Biochemist: Which surface does this minibinder cover on its target, a UspA domain protein from Halobacteria?

The target sequence is MYDTILIPTDGSKGTERAIANGLDIAQQYDATVHALYVIDTAELLEVGYVGNRSDFEATIEPLEDEAKQAVGDIRERAQQHDVDVITLVREGVPYETIMEYVDESGADLIVMGTHGHRGLPRYLLGSVTERVVRMADVPVLTVRMHDCDSNN

The starting binder is QSQLEFLEELISEMSEDFKEDADKIIKEAKYAIKNNDPKGLKKVYEEFKKMRKKYSFRDMIILLLYLKAQLQ

Predicted structure:
């Protein structure tokens, strides 16, 4: 029995099947879905900017737009499934932020793709997913991407 | 304008609640840096993570960049 299902997303095709499976499970159990996008601060801290507002906004705005679009897509799909959804965007180290949110939300299932934004080879597990599987105290459902789903 | 001064300007434009919480963390970070206190720095990072529950990711990114600049 599941009450709170966490679906981490990076907006890539690699998460599409995980989203579909997570929403299907949530519908079956009348669970609430939490859609979480993590802005990776390691990548953010490596981006150069000149200490002015224009350069800062040019760095941040695309990240905000991508994050909002990714969780918004899950919200729309959840509505189509009559599933309650909470969407949020956080900055941080992805696996740590996911695990912290599990504790914060009381999530009792994590549903994630085996591949993320980086487009790893089919037979490799993404580093974020690997760490979540190793560290989580709740069940983790990993959903593989098919080759046709990796387009873009 | 230095990167540090720019980040301080951004923080000054935020909500009063955020500025109060951020000021506490910034002061604790500066104190820990001055005294070469790695345990104090770890405490600061734990408090930073608690702020995530209350504030937007944009505000938290700005504070993170400021804290990074202080740790140099």
């Amino acid at each position: 029995m599941y009450d709170t299902i966490l679906i981490p997303t990076d907006g890539s095709k690699g998460t599409e099947r995980a989203i579909a499976n997570g929403l299907d499970i949530a519908q079956q159990y009348d669970a609430t879905v939490h859609a979480l996008y993590v802005i990776d601060t390691a990548e953010l801290l490596e981006v150069g900017y000149v200490g002015n507002r224009s350069d800062f906004e040019a760095t941040i705005e695309p990240l905000e737009d991508e994050a909002k679009q990714a969780v918004g897509d899950i919200r729309e799909r959840a509505q189509q499934h009559d599933v309650d959804v909470i969407t949020l965007v956080r900055e941080g180290v992805p696996y740590e932020t996911i695990m912290e949110y599990v504790d914060e939300s009381g999530a009792d299932l994590i549903v994630m793709g085996t591949h993320g934004h980086r487009g790893l080879p089919r037979y490799l597990l993404g580093s974020v997913t690997e760490r979540v599987v190793r560290m989580a105290d709740v069940p983790v459902l990993t959903v593989r991407m098919h080759d046709c789903d990796s387009n873009n | 304008q230095s990167q540090l001064e720019f980040l301080e300007e951004l923080i000054s434009e935020m909500s009063e609640d955020f500025k109060e919480d951020a000021d506490k963390i910034i002061k604790e970070a500066k104190y820990a840096i001055k005294n070469n206190d790695p345990k104090g720095l770890k405490k600061v990072y734990e408090e930073f993570k608690k702020m995530r529950k209350k504030y937007s990711f944009r505000d938290m990114i700005i504070l993170l960049l400021y804290l990074k600049a202080q740790l140099q």

Structural biologist: It covers a hydrophobic patch formed by helices, a loop and neighboring strands, bordered largely by glutamates. All structures and binding changes here are computed rather than measured, reflecting how a structure prediction model rates each variant's interface.

Biochemist: In the binder, what comes of changing arginine 52 to alanine and arginine 58 to glutamate?

Structural biologist: Arg52 forms salt bridges with target Glu91 and Glu100, and Arg58 with target Glu57 and Glu64. Predicted affinity falls sharply. No reliable binding arrangement emerges, probably because acidic partners lose their positive counterparts and face a new negative charge.

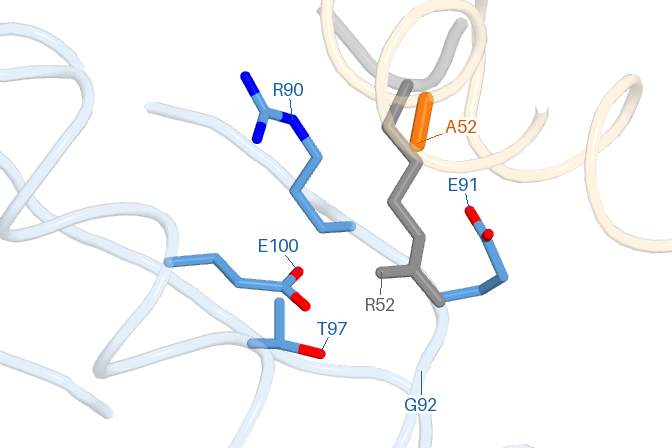
Arginine 52 to alanine, overlaid on the earlier pose, with the old side chain gray, the new orange, and target residues including Glu91 and Glu100 blue. Here and below, any dashes link polar atoms that lie close in one sampled model; only those that persist from model to model count as bonds in the text.

Biochemist: And lysine 53 to glutamine with isoleucine 61 to leucine?

Structural biologist: Lys53 touches target Glu104, and Ile61 target Leu44 and Glu91. This variant is expected to be a weaker binder. Gln53 has no stable partner, while Leu61 adds target Ile60. Lost charge or altered branching could be responsible.

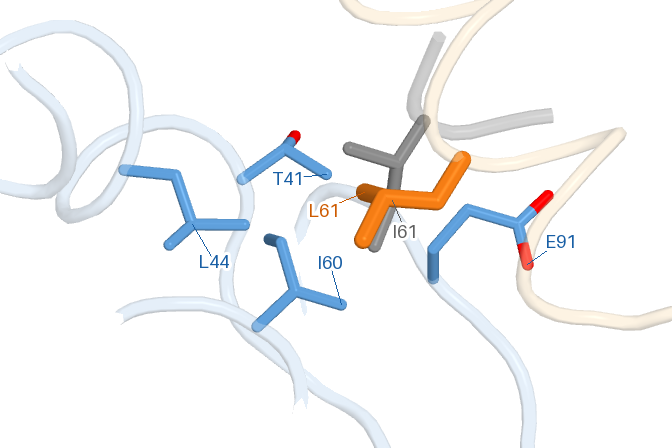
Isoleucine 61 to leucine, near target Leu44, Ile60 and Glu91.

Biochemist: What about phenylalanine 6 to serine and arginine 52 to asparagine?

Structural biologist: Phe6, in helix 1, rests against target Gly51, Asn52, Arg53 and Phe56; Arg52, in helix 3, holds target Glu91. The pair is predicted to be very damaging. Placement becomes uncertain, plausibly because both helices lose a foothold.

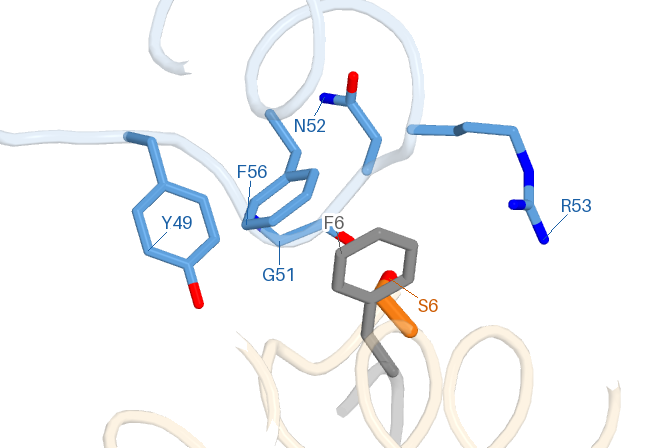
Phenylalanine 6 to serine, overlaid near target Arg53 and Phe56.

Biochemist: Take phenylalanine 6 to valine, leucine 10 to valine, phenylalanine 57 to tyrosine and isoleucine 61 to tyrosine.

Structural biologist: Phe6 and Leu10 meet target Phe56, while Phe57 and Ile61 cover target Ile39, Leu44 and Val89. Predicted affinity falls steeply. The complex is poorly defined; smaller side chains may leave gaps while the tyrosines push hydroxyls into a greasy surface.

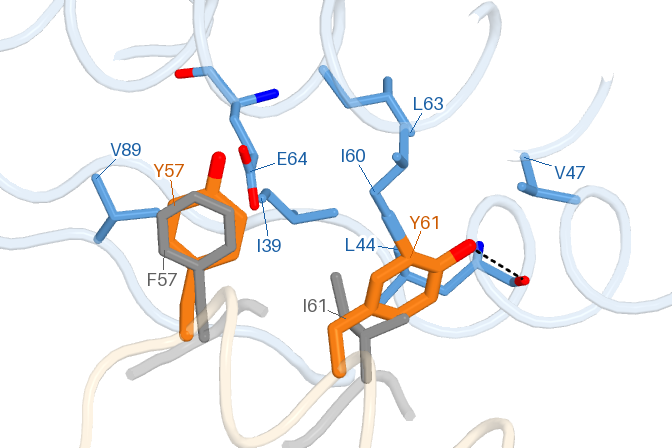
Phenylalanine 57 to tyrosine and isoleucine 61 to tyrosine, near target Ile39, Leu44 and Val89.

Biochemist: How do leucine 7 to phenylalanine and lysine 53 to tyrosine fare?

Structural biologist: Leu7 grazes target Tyr49, and Lys53 lies against target Glu104. The replacements are predicted to strengthen binding, making this the running best. Phe7 reaches target Phe56 and Tyr53 hydrogen bonds to target Glu104; either could explain the gain.

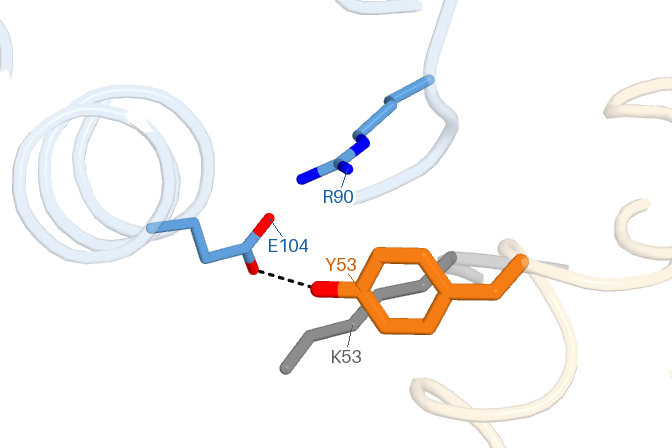
Lysine 53 to tyrosine, near target Arg90 and Glu104.

Biochemist: And glutamine 3 to methionine, phenylalanine 6 to histidine, phenylalanine 7 to methionine and arginine 58 to glutamate?

Structural biologist: Gln3 contacts target Tyr49, both rings meet target Phe56, and Arg58 pairs with target glutamates. The set is computed to be highly unfavorable. The binder has no clear placement, perhaps through poorer aromatic packing and charge repulsion.

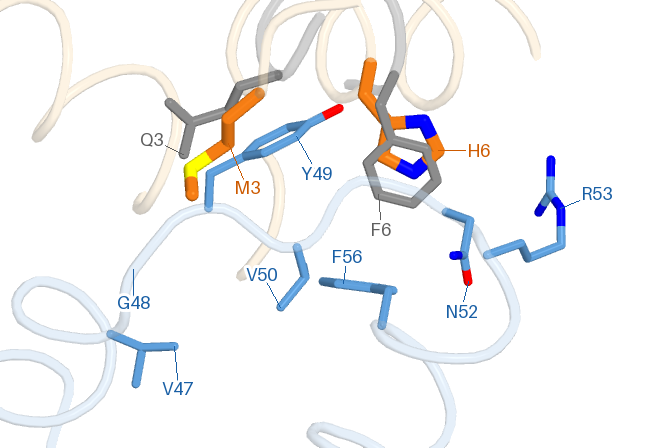
Phenylalanine 6 to histidine and glutamine 3 to methionine, overlaid near target Tyr49 and Phe56.

Biochemist: What of glutamine 1 to tryptophan, tyrosine 53 to isoleucine, leucine 64 to glutamate and leucine 65 to arginine?

Structural biologist: Gln1 brushes target Gly51, Tyr53 bonds to target Glu104, and both leucines lie by target Leu45. A much weaker binder is expected. Its contacts are uncertain, but charges facing the target's leucines are probably costly to bury.

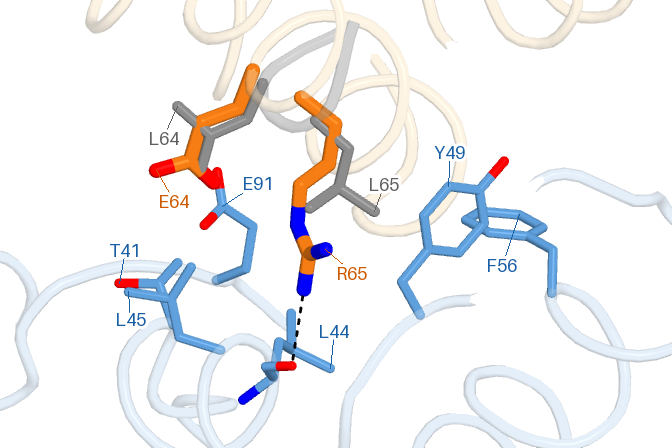
Leucine 65 to arginine and leucine 64 to glutamate, near target Leu44 and Leu45.

Biochemist: How about phenylalanine 48 to tyrosine and leucine 64 to isoleucine?

Structural biologist: Phe48 only skims target Glu91, while Leu64 sits on target Thr41 and Leu45. Predicted affinity rises, and both replacements carry forward. Ile64 keeps those partners, and Tyr48 hydrogen bonds to target Glu91. The added hydroxyl is a plausible contributor, though its effect is not isolated.

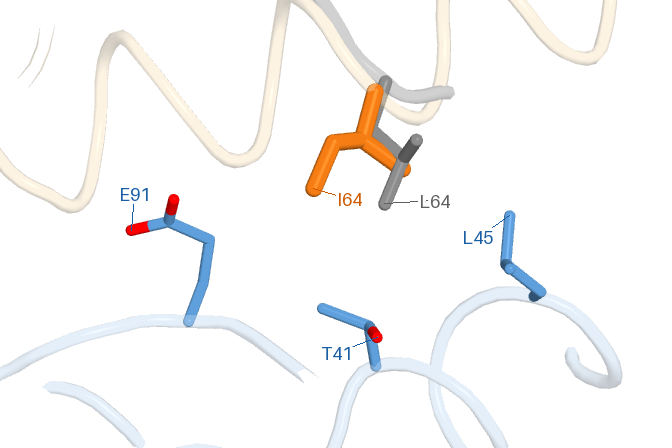
Leucine 64 to isoleucine, near target Thr41 and Leu45.

Biochemist: Consider isoleucine 26 to valine, tyrosine 53 to arginine, isoleucine 61 to alanine and leucine 65 to phenylalanine.

Structural biologist: Ile26 has no consistent target contact. Tyr53 bonds to target Glu104, Ile61 touches target Ile39, Leu44 and Glu91, and Leu65 meets target Tyr49. The combination is predicted to be advantageous and becomes the running best. Arg53 forms a salt bridge with target Glu104, Phe65 lies against target Val47 and Phe56, and Ala61 makes little contact. Charge pairing and the larger ring may outweigh the packing lost with Ile61.

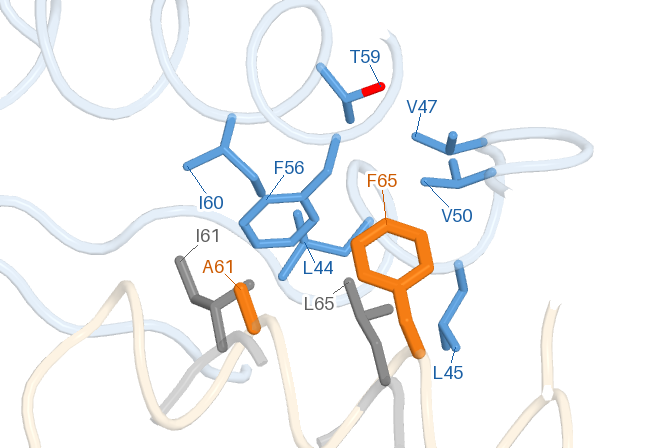
Leucine 65 to phenylalanine and isoleucine 61 to alanine, near target Leu44, Val47 and Phe56.

Biochemist: And glutamine 3 to isoleucine, glutamate 13 to tryptophan, arginine 52 to valine and phenylalanine 65 to tyrosine?

Structural biologist: Their respective target partners include Val50, Arg53, Glu91 and Val47. These changes are predicted to weaken binding. Tyr65 gains a hydrogen bond to the backbone of target Leu44, but the salt bridges of binder Glu13 and Arg52 disappear, which likely costs more.

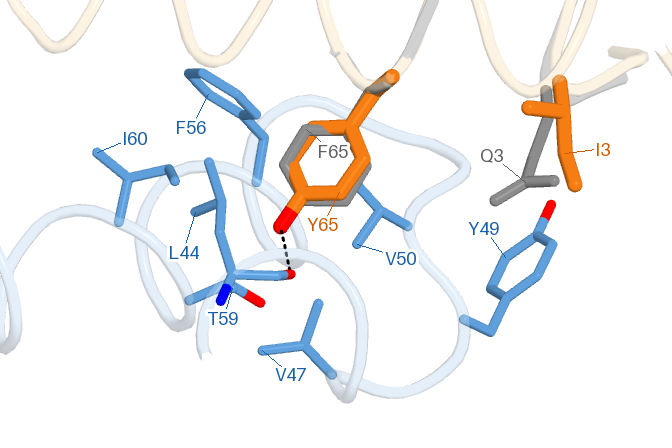
Phenylalanine 65 to tyrosine and glutamine 3 to isoleucine, near target Leu44, Tyr49 and Phe56.

Biochemist: What follows from glutamine 3 to aspartate, phenylalanine 6 to histidine, arginine 58 to glycine and alanine 61 to arginine?

Structural biologist: Gln3 and Phe6 hold the target's loop, Arg58 bridges its glutamates, and Ala61 lightly contacts its Leu44 and Ile60. Predicted affinity falls a long way. No dependable pose remains; glycine forfeits the salt bridges, and Arg61 may crowd a hydrophobic spot.

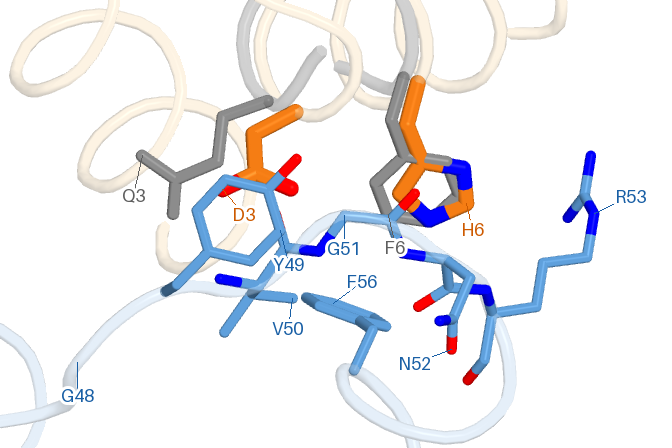
Phenylalanine 6 to histidine and glutamine 3 to aspartate, overlaid near target Tyr49, Val50 and Phe56.

Biochemist: And arginine 53 to glutamine with lysine 68 to phenylalanine?

Structural biologist: Binder Arg53 pairs with target Glu104, and Lys68 bonds to the backbone of target Leu45 and Val47. The replacements are predicted to be tolerated, with little change, and are not kept. Gln53 still touches target Glu104 and Phe68 target Leu45, suggesting the lost polar interactions are dispensable or compensated.

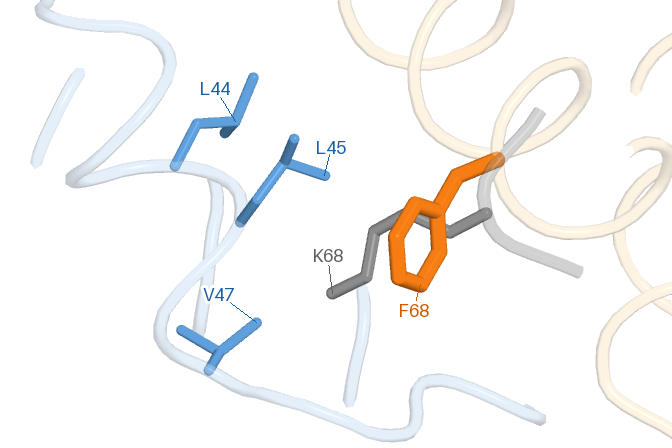
Lysine 68 to phenylalanine, near target Leu45 and Val47.

Biochemist: What about phenylalanine 57 to valine and methionine 60 to arginine?

Structural biologist: Phe57 nestles among target Ile39, Leu44, Ile60 and Val89, while Met60 just reaches target Glu91. The result is computed to be unfavorable. Valine covers less of that patch, and Arg60 forms a salt bridge with target Glu91 as binder Arg52 loses its own, so the arginines may compete.

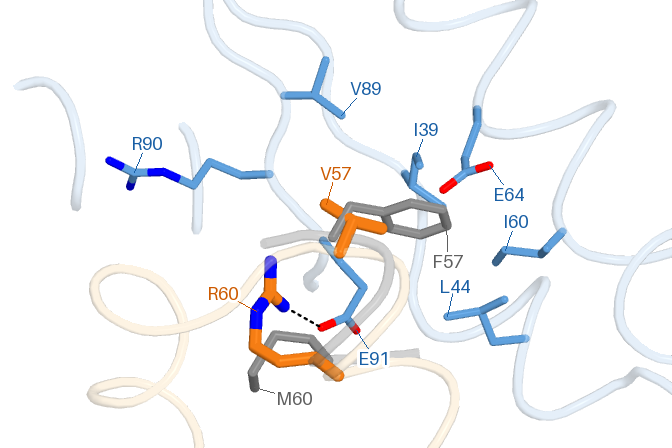
Phenylalanine 57 to valine and methionine 60 to arginine, near target Ile39, Val89 and Glu91.

Biochemist: And phenylalanine 57 to histidine, again with methionine 60 to arginine?

Structural biologist: From the same starting contacts, predicted affinity falls sharply. His57 retains only target Val89, and Arg60 again takes over target Glu91. Since only position 57 differs from the previous variant, a polar ring seems to suit this patch even less than a small hydrophobic group.

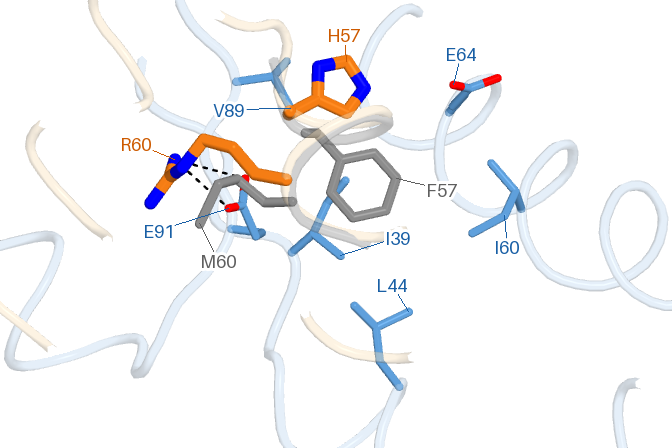
Phenylalanine 57 to histidine and methionine 60 to arginine, near target Ile39, Val89 and Glu91.

Biochemist: How do phenylalanine 6 to leucine and arginine 52 to glutamine compare with the running best?

Structural biologist: Phe6 spans the target's loop and Phe56, and Arg52 links target Glu91 and Glu100. The variant is expected to be a weaker binder. Leu6 loses target Gly51 and Phe56, while Gln52 hydrogen bonds to target Glu91 without supplying a charge. Both look like partial substitutes.

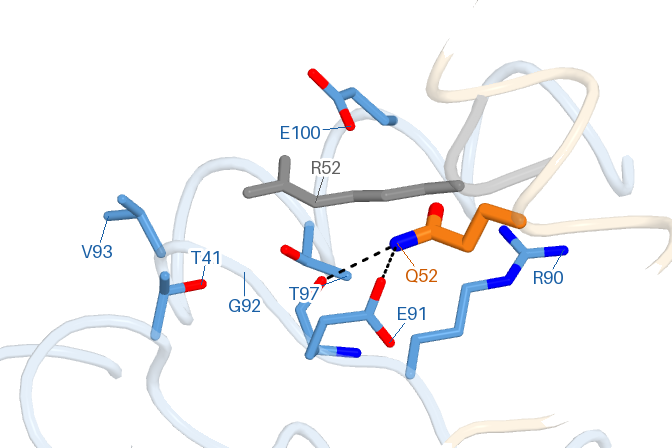
Arginine 52 to glutamine, near target Arg90, Glu91 and Glu100.

Biochemist: Take phenylalanine 7 to tyrosine and arginine 58 to glycine.

Structural biologist: Phe7 touches target Val50 and Phe56, and Arg58 engages target Glu57 and Glu64. This is predicted to weaken binding greatly. Tyr7 keeps only target Phe56, while glycine removes the salt bridges and may loosen helix 4.

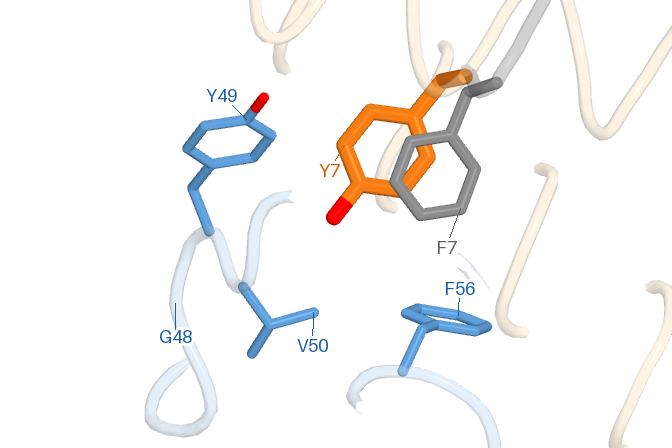
Phenylalanine 7 to tyrosine, near target Val50 and Phe56.

Biochemist: And arginine 52 to aspartate with phenylalanine 65 to tryptophan?

Structural biologist: Arg52 grips both the backbone and side chain of target Glu91; Phe65 covers target Val47 and Phe56. The pair is predicted to be severely damaging. Trp65 extends to target Thr59 and Ile60, but Asp52 sits close to target Glu91, so repulsion and lost salt bridges probably dominate.

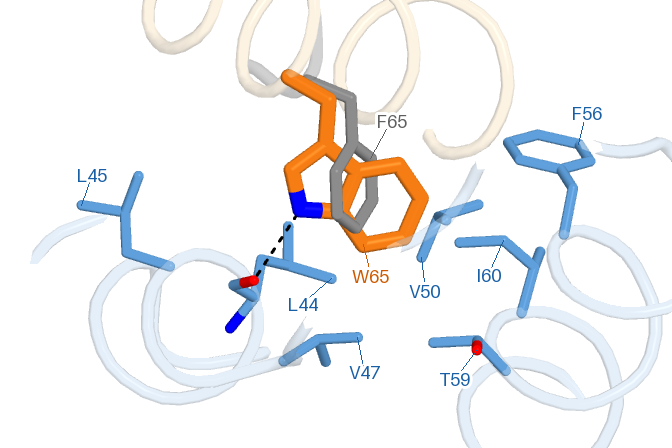
Phenylalanine 65 to tryptophan, near target Val47, Phe56 and Ile60.

Biochemist: What of phenylalanine 6 to aspartate, arginine 53 to glutamate, arginine 58 to lysine and isoleucine 64 to histidine?

Structural biologist: Phe6 meets target Phe56, both arginines pair with target glutamates, and Ile64 touches target Leu44 and Glu91. Predicted affinity falls heavily, and the binder cannot be placed reliably. Lost hydrophobic packing and a reversed charge could explain it, leaving lysine's own suitability unknown.

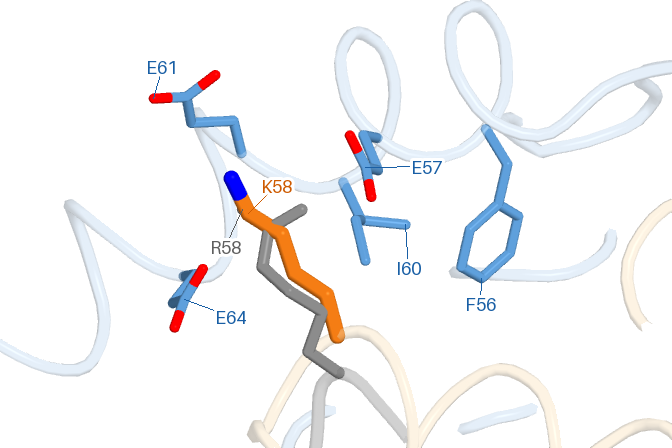
Arginine 58 to lysine, near target Glu57 and Glu64.

Biochemist: And glutamine 3 to tryptophan, methionine 60 to tyrosine, phenylalanine 65 to leucine and lysine 68 to phenylalanine?

Structural biologist: Gln3 and Lys68 bond to the backbone around the target's loop, Met60 grazes target Glu91, and Phe65 meets target Val47 and Phe56. The set is computed to be strongly unfavorable. Tyr60 hydrogen bonds to target Glu91 and Leu65 packs broadly, while Trp3 and Phe68 lack their predecessors' hydrogen bonds. These contacts do not readily explain so large a drop.

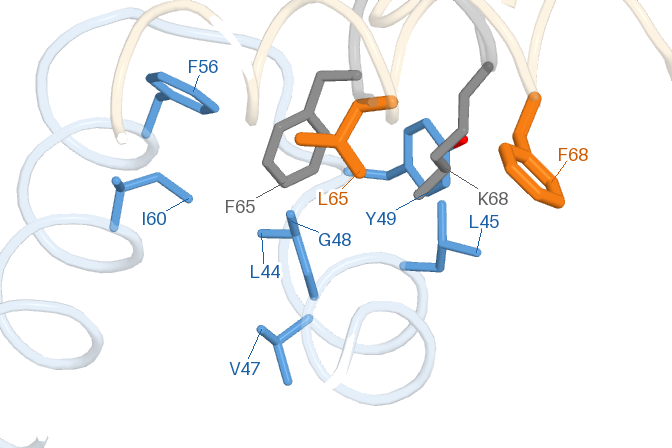
Phenylalanine 65 to leucine and lysine 68 to phenylalanine, near target Leu45, Tyr49 and Phe56.

Biochemist: Which design comes out best overall?

Structural biologist: The one combining leucine 7 to phenylalanine, isoleucine 26 to valine, phenylalanine 48 to tyrosine, lysine 53 to arginine, isoleucine 61 to alanine, leucine 64 to isoleucine and leucine 65 to phenylalanine. Its interface is confidently modelled, and it is expected to be a far stronger binder than the starting design.

Its sequence is QSQLEFFEELISEMSEDFKEDADKIVKEAKYAIKNNDPKGLKKVYEEYKKMRRKYSFRDMAILIFYLKAQLQ

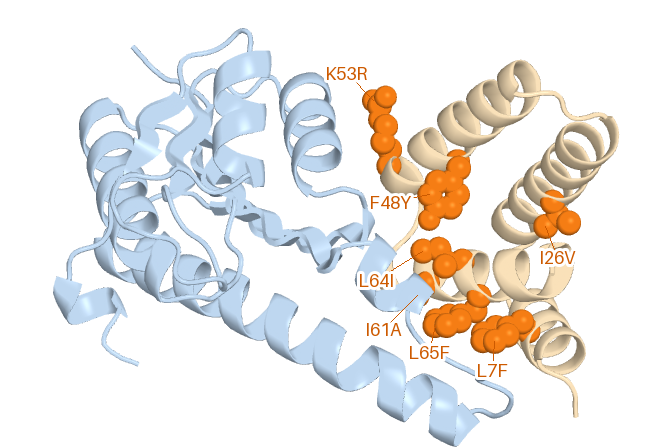
The final complex, with the target pale blue, the binder pale orange and side chains differing from the start as orange spheres.

Biochemist: So what does this target want from a binder?

Structural biologist: The predictions favor a hydrophobic center with positive charge along its acidic border. Binder Phe6, Phe7 and Phe65 gather around target Phe56, Phe57 covers target Ile39, Leu44, Ile60 and Val89, and Ile64 rests on target Leu44. Alanine suffices at binder position 61 alongside Phe65.

At the border, they favor binder Arg52 against target Glu91 and Glu100, and Arg58 against target Glu57 and Glu64. Every variant replacing either has lower predicted affinity, though always with other changes present. Binder Tyr48 offers a hydrogen bond to target Glu91, while binder positions 53 and 68 appear more forgiving.

They argue against acids facing the target's glutamates, charges on its hydrophobic patch, and smaller or more polar side chains at binder positions 6 and 57. An arginine at binder position 60 also deserves caution, since its new salt bridge may merely displace an existing one.